A tyrosine one residue from the end of the chain offers both its ring and its backbone to a binder. It belongs to our target, an adhesin from Burkholderia ubonensis, and the sequence here may be just one domain of that protein.

Target: MWVITSTLTDLTNPGNRSNVLSLTRDSRATGVGIQVLNGSTVLAYGPDSNASGNINQWKAGSVTPGTATFSIPLSARYVQTAGSVTPGSAAGRATFTMSYQ

Starting minibinder, 89 residues: MRLRVRQIIIFEAENPAEIVGRLTPFKIRLEISPDGRSAVLIPYPALEKDEDGNPIYDPADKSREEVRRIARERHGLVIEDPKSEVIDQ

Structure prediction before any mutation:
Amino acid sequence: MWVITSTLTDLTNPGNRSNVLSLTRDSRATGVGIQVLNGSTVLAYGPDSNASGNINQWKAGSVTPGTATFSIPLSARYVQTAGSVTPGSAAGRATFTMSYQ
Amino acid sequence: MRLRVRQIIIFEAENPAEIVGRLTPFKIRLEISPDGRSAVLIPYPALEKDEDGNPIYDPADKSREEVRRIARERHGLVIEDPKSEVIDQ
């Protein structure tokens, strides 16, 4: 079995370890952030690494060696992060890293 | 051997206040070469649901570009073409 592990990294704020993605500096909206979910679990952001024990790394699944494809169901949403939300555009950038061995 | 594959995912919305709390399902598909030495990550938004309410990815009646356009317009989800790399071998 190949164990598949995954990490999300916040590209705007690489030190972010919370479960809310930072908005880019070009964003005009305030009081919102972005979350990525696997099932009911809100995923937290970690270093851009596949090292064993990476912070907020999670097991995405296992596959038999020789498997051609593997899919991970996810969801994304905008969430309120402050007492009010101001109008305007928003953007967020993340790296999704997977490894298998 | 451990292989690493990365994909950049971009989220954009013209007015996220209107869609706060709305869940947009997508999947990330890992496609592995026959020798297991290379791979790519491909994100797919879910734009339709079956009769049981489960997301359907890559509907047969829509091109990949049309699916991306709808995801951006309706859900604030922008998924660029795959740009993956293998870092460790």

All structures and effects on binding described here come from computational predictions of the complex, not from measurement.

The tyrosine is the target's Y100, and it sits at one end of a long, strand-to-strand interface. The binder's first strand, from L3 to A13, forms backbone hydrogen bonds along the target stretch from Y100 to A90. A loop then passes over the target's Y78, and the second strand, from T24 to I32, pairs with the stretch from A76 to A68. Every mutation below is in the binder, and each design is compared with the reference, meaning the best design so far. We begin with the starting sequence in that role.

L3I+I9L+K27M is predicted to boost binding. The first-strand changes exchange leucine and isoleucine, which differ only in where they branch, and their contacts persist: position 3 pairs with and leans on the target's Y100, while position 9 pairs with A94 and rests against F96. On the second strand, K27 hardly meets the target, whereas the uncharged M27 settles against its S71. The binder's F11 also loses touch with the target's V36. A subtly better hydrophobic fit is plausible, but no single mutation can take the credit. This design becomes the reference, and all three mutations carry forward.

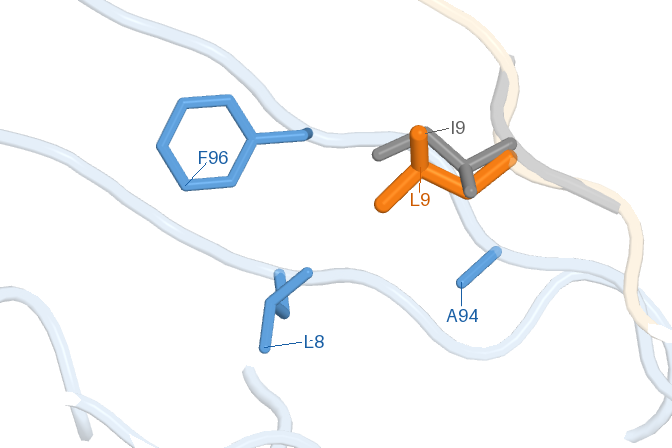
I9L beside the target's L8, A94 and F96, with the old side chain in gray, the new one in orange and target residues in blue. Throughout, dashed lines are the polar contacts of just the one model drawn; the text counts only contacts that most of the models share.

P16V is predicted to be neutral. In the connecting loop, valine covers the same target residues as proline: V32, Y78 and A90. It also has the backbone NH that proline lacks, and a backbone hydrogen bond to the target's G88 appears. An extra bond in a model need not bring a net gain, and the reference keeps P16.

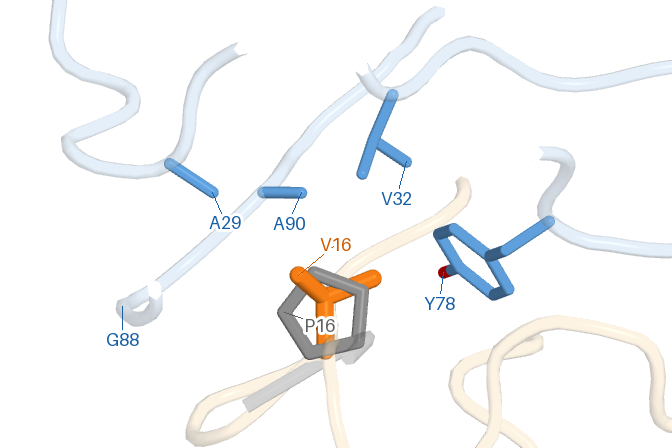
P16V with the target's A29, V32, Y78, G88 and A90.

With R22N, the modelled interaction is about as strong as before. Both side chains at this loop position only graze the target's A76 and R77, so removing the positive charge probably takes little from the interface. R22 stays.

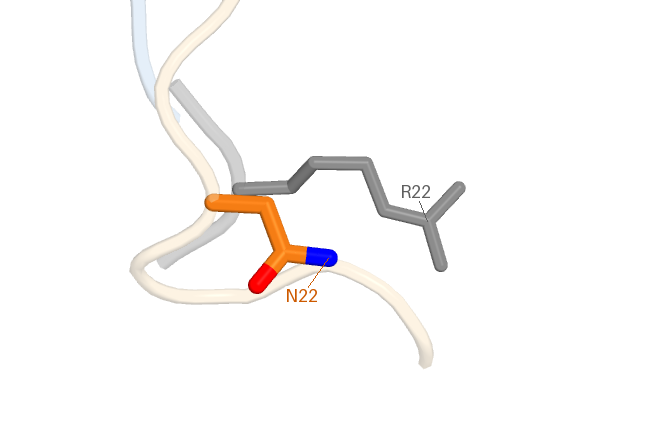
R22N, with no target residue near enough to be drawn.

R6I+F11N+I32Q is predicted to diminish binding sharply. On the first strand, R6 forms a salt bridge with the target's D48 and lies against T95; isoleucine cannot make that charge pair and has little contact of its own. F11 fills a hydrophobic pocket lined by the target's L21, I34, A76 and G92, while the smaller, polar asparagine keeps the backbone bond to G92 but touches Y78 instead. At the end of the second strand, glutamine trades I32's packing against the target's W2 and Y100 for a hydrogen bond to Y100. The binder's R2 also loses its contacts with N50 and Q101 of the target. Any of these losses could contribute, and this design cannot separate them. None of the mutations is kept.

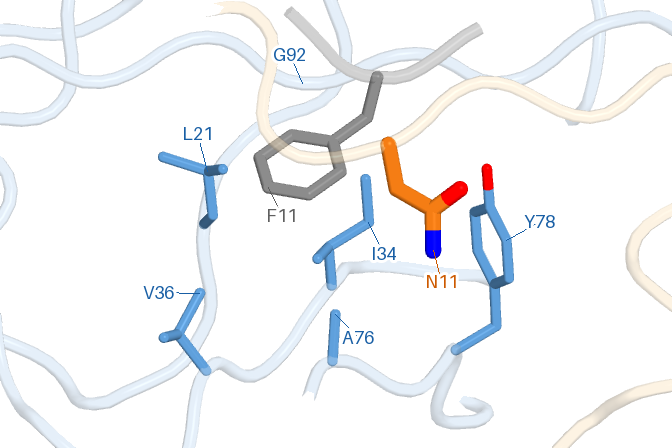
F11N among the target's L21, I34, V36, A76, Y78 and G92.

F26M leaves predicted binding essentially unchanged. This second-strand phenylalanine lies across the target's L74, S75 and A76. Methionine retains only L74, along with the backbone bond to it, which suggests that a flexible hydrophobic chain can do the necessary work without a ring. The reference retains F26.

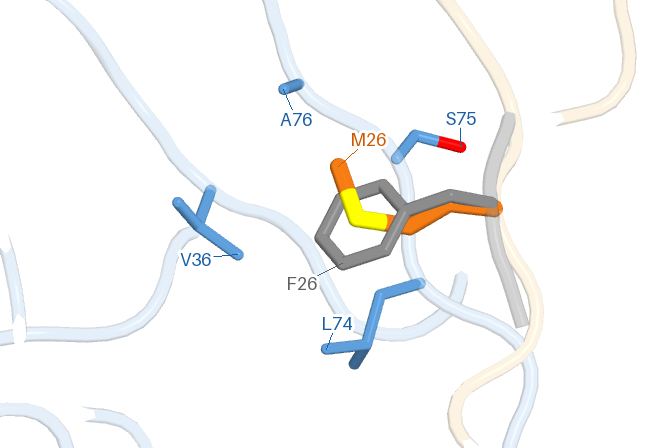
F26M alongside the target's V36, L74, S75 and A76.

For L23I, the prediction is again neutral. Either isomer, sitting just before the second strand, rests against the target's R77, whose side chain has a nonpolar stem beneath its charged tip. Elsewhere, the binder's E12 gains a salt bridge to the target's R93 without evident benefit. L23 remains.

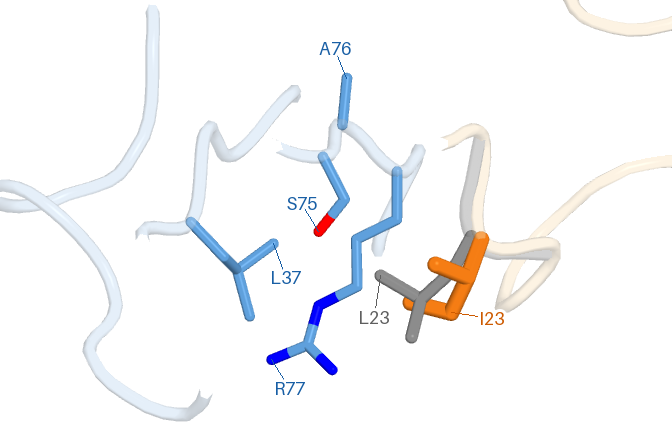
L23I near the target's L37, S75, A76 and R77.

E12H makes no appreciable difference to the modelled interaction. This first-strand position hydrogen-bonds to the target's Y78 through its own backbone, and histidine does so just as glutamate does. The negative charge therefore seems dispensable, although the mutation is not adopted.

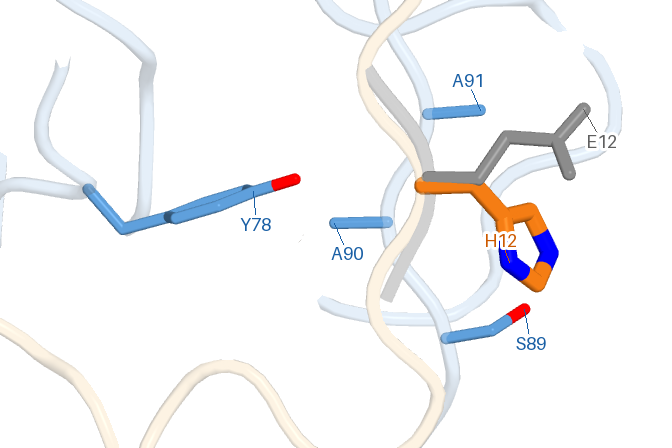
E12H with the target's Y78, S89, A90 and A91.

R2Y is predicted neither to help nor to hurt. Near the binder's N-terminus, arginine touches the target's N50 and Q101 and hydrogen-bonds to both. Tyrosine still touches them, but adds S99 and moves its hydrogen bonding there. One set of polar contacts apparently substitutes for another, and R2 stays.

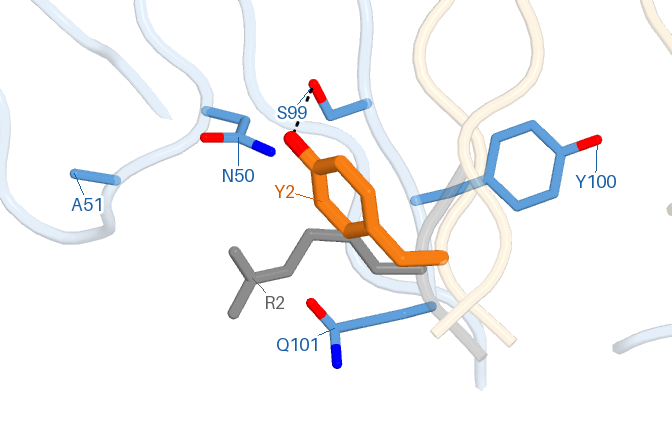
R2Y beside the target's N50, S99, Y100 and Q101.

After R29Q, computed binding is about the same. On the second strand, arginine lies against the target's T69, and the shorter glutamine merely brushes that area. The lost contact seems to be worth little. The reference is unchanged.

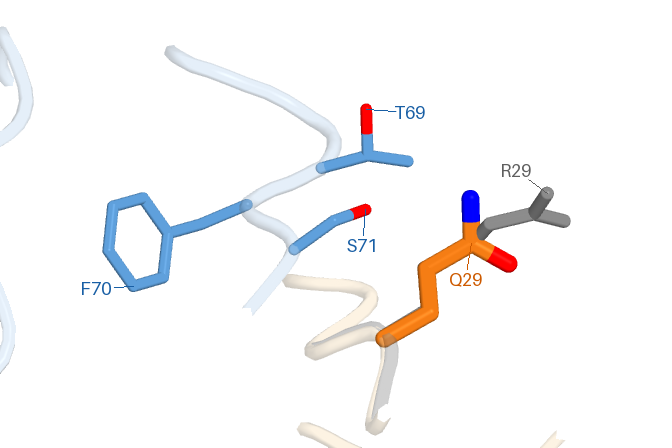
R29Q opposite the target's T69, F70 and S71.

With L77M, the modelled interaction gets stronger. Neither leucine nor methionine at this binder loop position has steady contact with the target, so direct contacts do not explain the gain. Elsewhere, the binder's L23 now reaches the target's S75, and its F26 reaches V36. A small adjustment in how the binder sits is possible, but that is an inference, and the same S75 contact appears with P16V to no advantage. M77 joins the earlier mutations in the new reference.

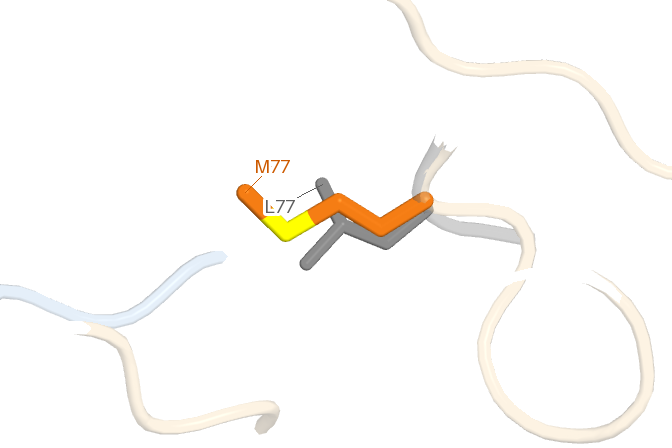
L77M, with no target residue close enough to be shown.

L23P is predicted to be deleterious. Leucine now lies against the target's S75 and R77, and proline scarcely reaches either. Its ring also restricts the backbone just before the binder's T24 pairs with the target's A76. Since isoleucine is tolerated here, the likely problem is lost reach, an unsuitable backbone shape, or both. L23 is retained.

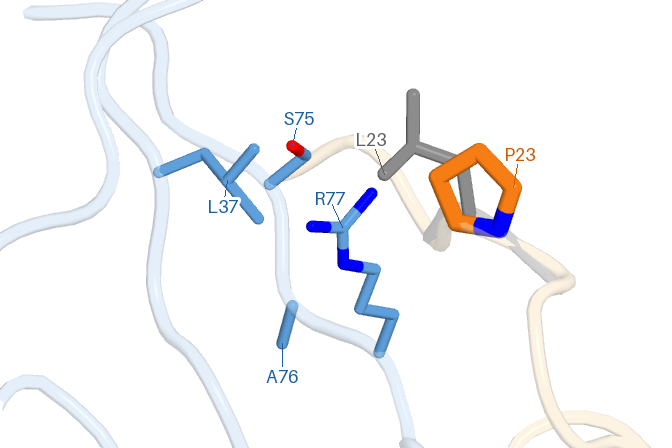
L23P near the target's L37, S75, A76 and R77.

The modelled interaction gets much weaker with F11D. Phenylalanine's contacts with the target's L21, I34 and A76 disappear, as does the backbone bond to G92, and aspartate is left only skimming the surface. The start of the first strand also slips by two residues: the binder's M1, I3 and V5 now pair with the target's Y100, M98 and F96. A short, charged side chain is costly to bury among nonpolar ones, so we can infer that the ring both fills the pocket and helps hold the strand in register. This makes F11N a suspect in the earlier triple mutant, though it does not clear the other two mutations. F11 stays.

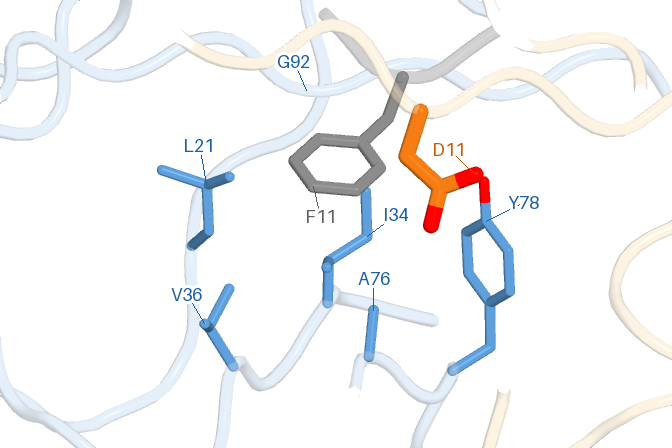
F11D among the target's L21, I34, V36, A76, Y78 and G92.

I32L is expected to be neutral for binding. Leucine preserves the packing against the target's W2 and Y100 and the backbone bond to A68. These aromatic neighbours appear to accept either branching pattern, and the reference keeps isoleucine.

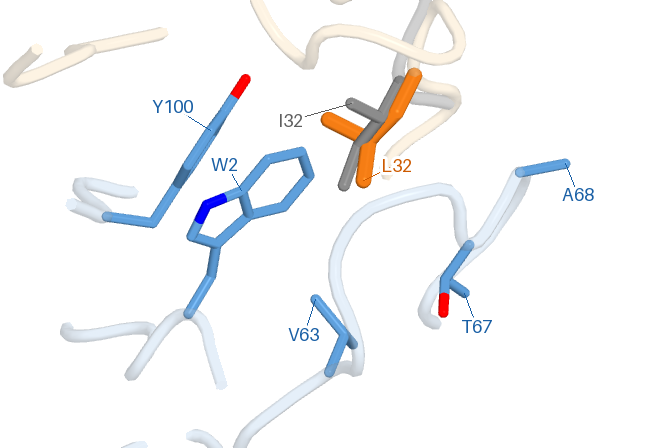
I32L with the target's W2, V63, T67, A68 and Y100.

R2M has no clear effect on predicted binding. In the present reference, arginine just rests against the target's Q101, and methionine spreads over N50 and S99 as well. With arginine, tyrosine and methionine all faring alike, this position seems to need neither a charge nor a particular hydrogen bond. R2 remains.

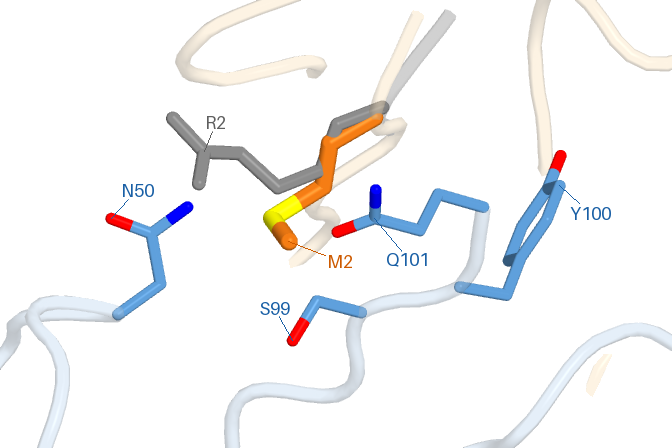
R2M beside the target's N50, S99, Y100 and Q101.

With R29K, the modelled interaction holds steady. Arginine has only a glancing contact in this reference, and lysine, also long and positive, settles against the target's T69. As with glutamine, making or losing that contact seems to matter little. The mutation is not carried forward.

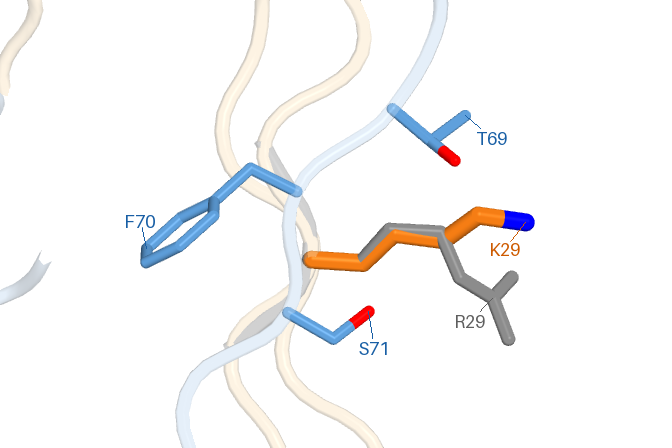
R29K opposite the target's T69, F70 and S71.

The predicted effect of E12L is negligible. The backbone hydrogen bond to the target's Y78 is lost, and leucine lies against A91 instead. The changes may offset each other, or both may be minor. E12 stays.

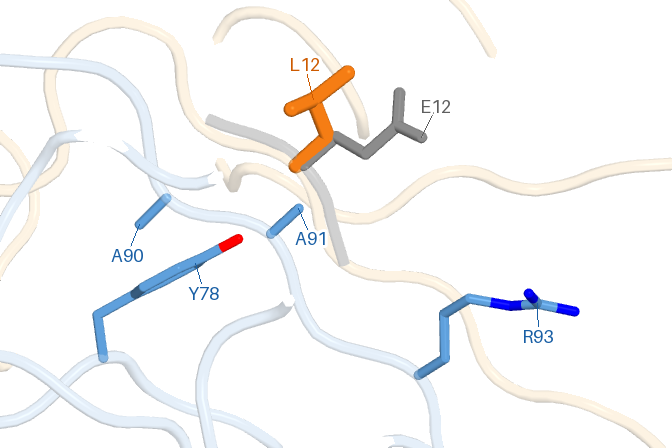
E12L with the target's Y78, A90, A91 and R93.

I10F leaves computed binding where it is. This first-strand isoleucine makes little contact with the target's G92 and R93, while the larger ring reaches R93. Neighbouring side chains in a strand point to opposite faces, so position 10 presumably faces away from the pocket that holds F11. The reference keeps I10.

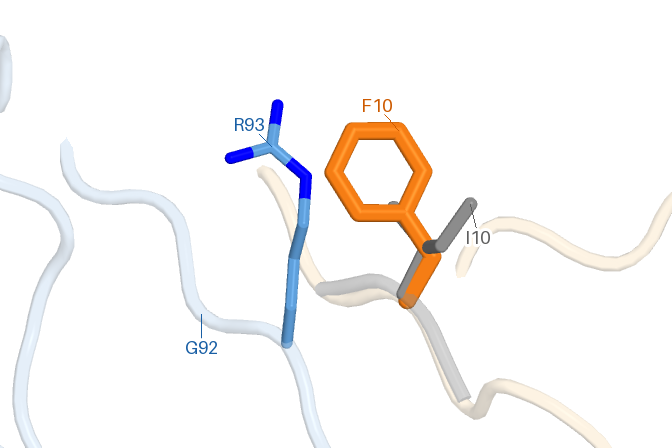
I10F next to the target's G92 and R93.

I10M is likewise predicted to be neutral. Methionine also extends to the target's R93, which isoleucine hardly reaches. Neither a ring nor a flexible chain gains anything there, suggesting that this surface offers little reward for hydrophobic contact. I10 stays.

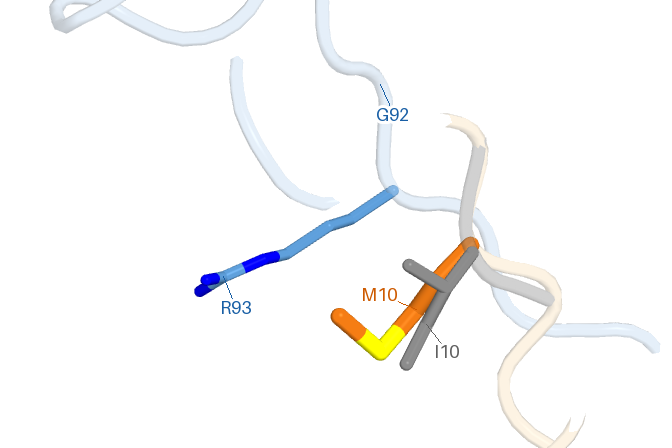
I10M next to the target's G92 and R93.

The best design overall is L3I+I9L+K27M+L77M, which is predicted to bind better than the starting sequence and has a confidently modelled interface.

Final sequence: MRIRVRQILIFEAENPAEIVGRLTPFMIRLEISPDGRSAVLIPYPALEKDEDGNPIYDPADKSREEVRRIARERHGMVIEDPKSEVIDQ

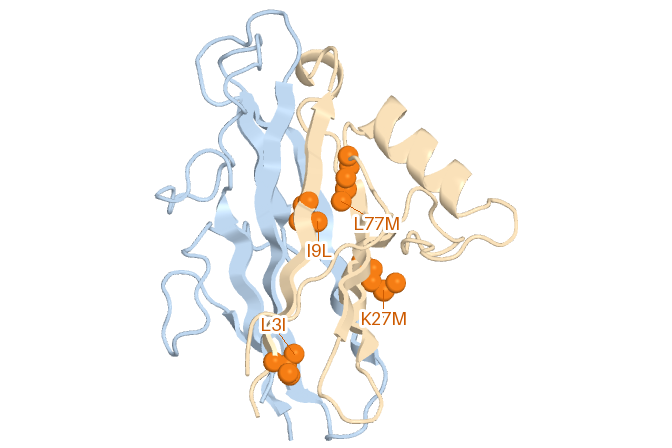
The whole final complex, with the target in pale blue, the binder in pale orange and the side chains that differ from the start as orange spheres.

For this target, the predictions favor two binder strands that pair in register with its A90 to Y100 and A68 to A76 stretches, supported by hydrophobic side chains. The clearest preference is for phenylalanine at binder position 11, in the pocket formed by the target's L21, I34, A76 and G92. Leucine or isoleucine suits position 23, against the target's R77, and position 32, against its W2 and Y100. Phenylalanine or methionine serves at position 26, over the target's L74. The binder's L9, I28, L30 and L41 cover the target's F96 and M98, and its R4 and R6 form salt bridges with D48, although none of these is tested alone.

The models also favor I3, L9 and M27 as a group, and M77 for reasons that remain unclear. Binder positions 2, 10, 12, 16, 22 and 29 accept the substitutions tried, with no predicted reward for extra contacts. What the predictions warn against is a small charged side chain at position 11, and probably a small polar one too, proline at position 23, and giving up the salt bridge at 6 together with the hydrophobic packing at 11 and 32.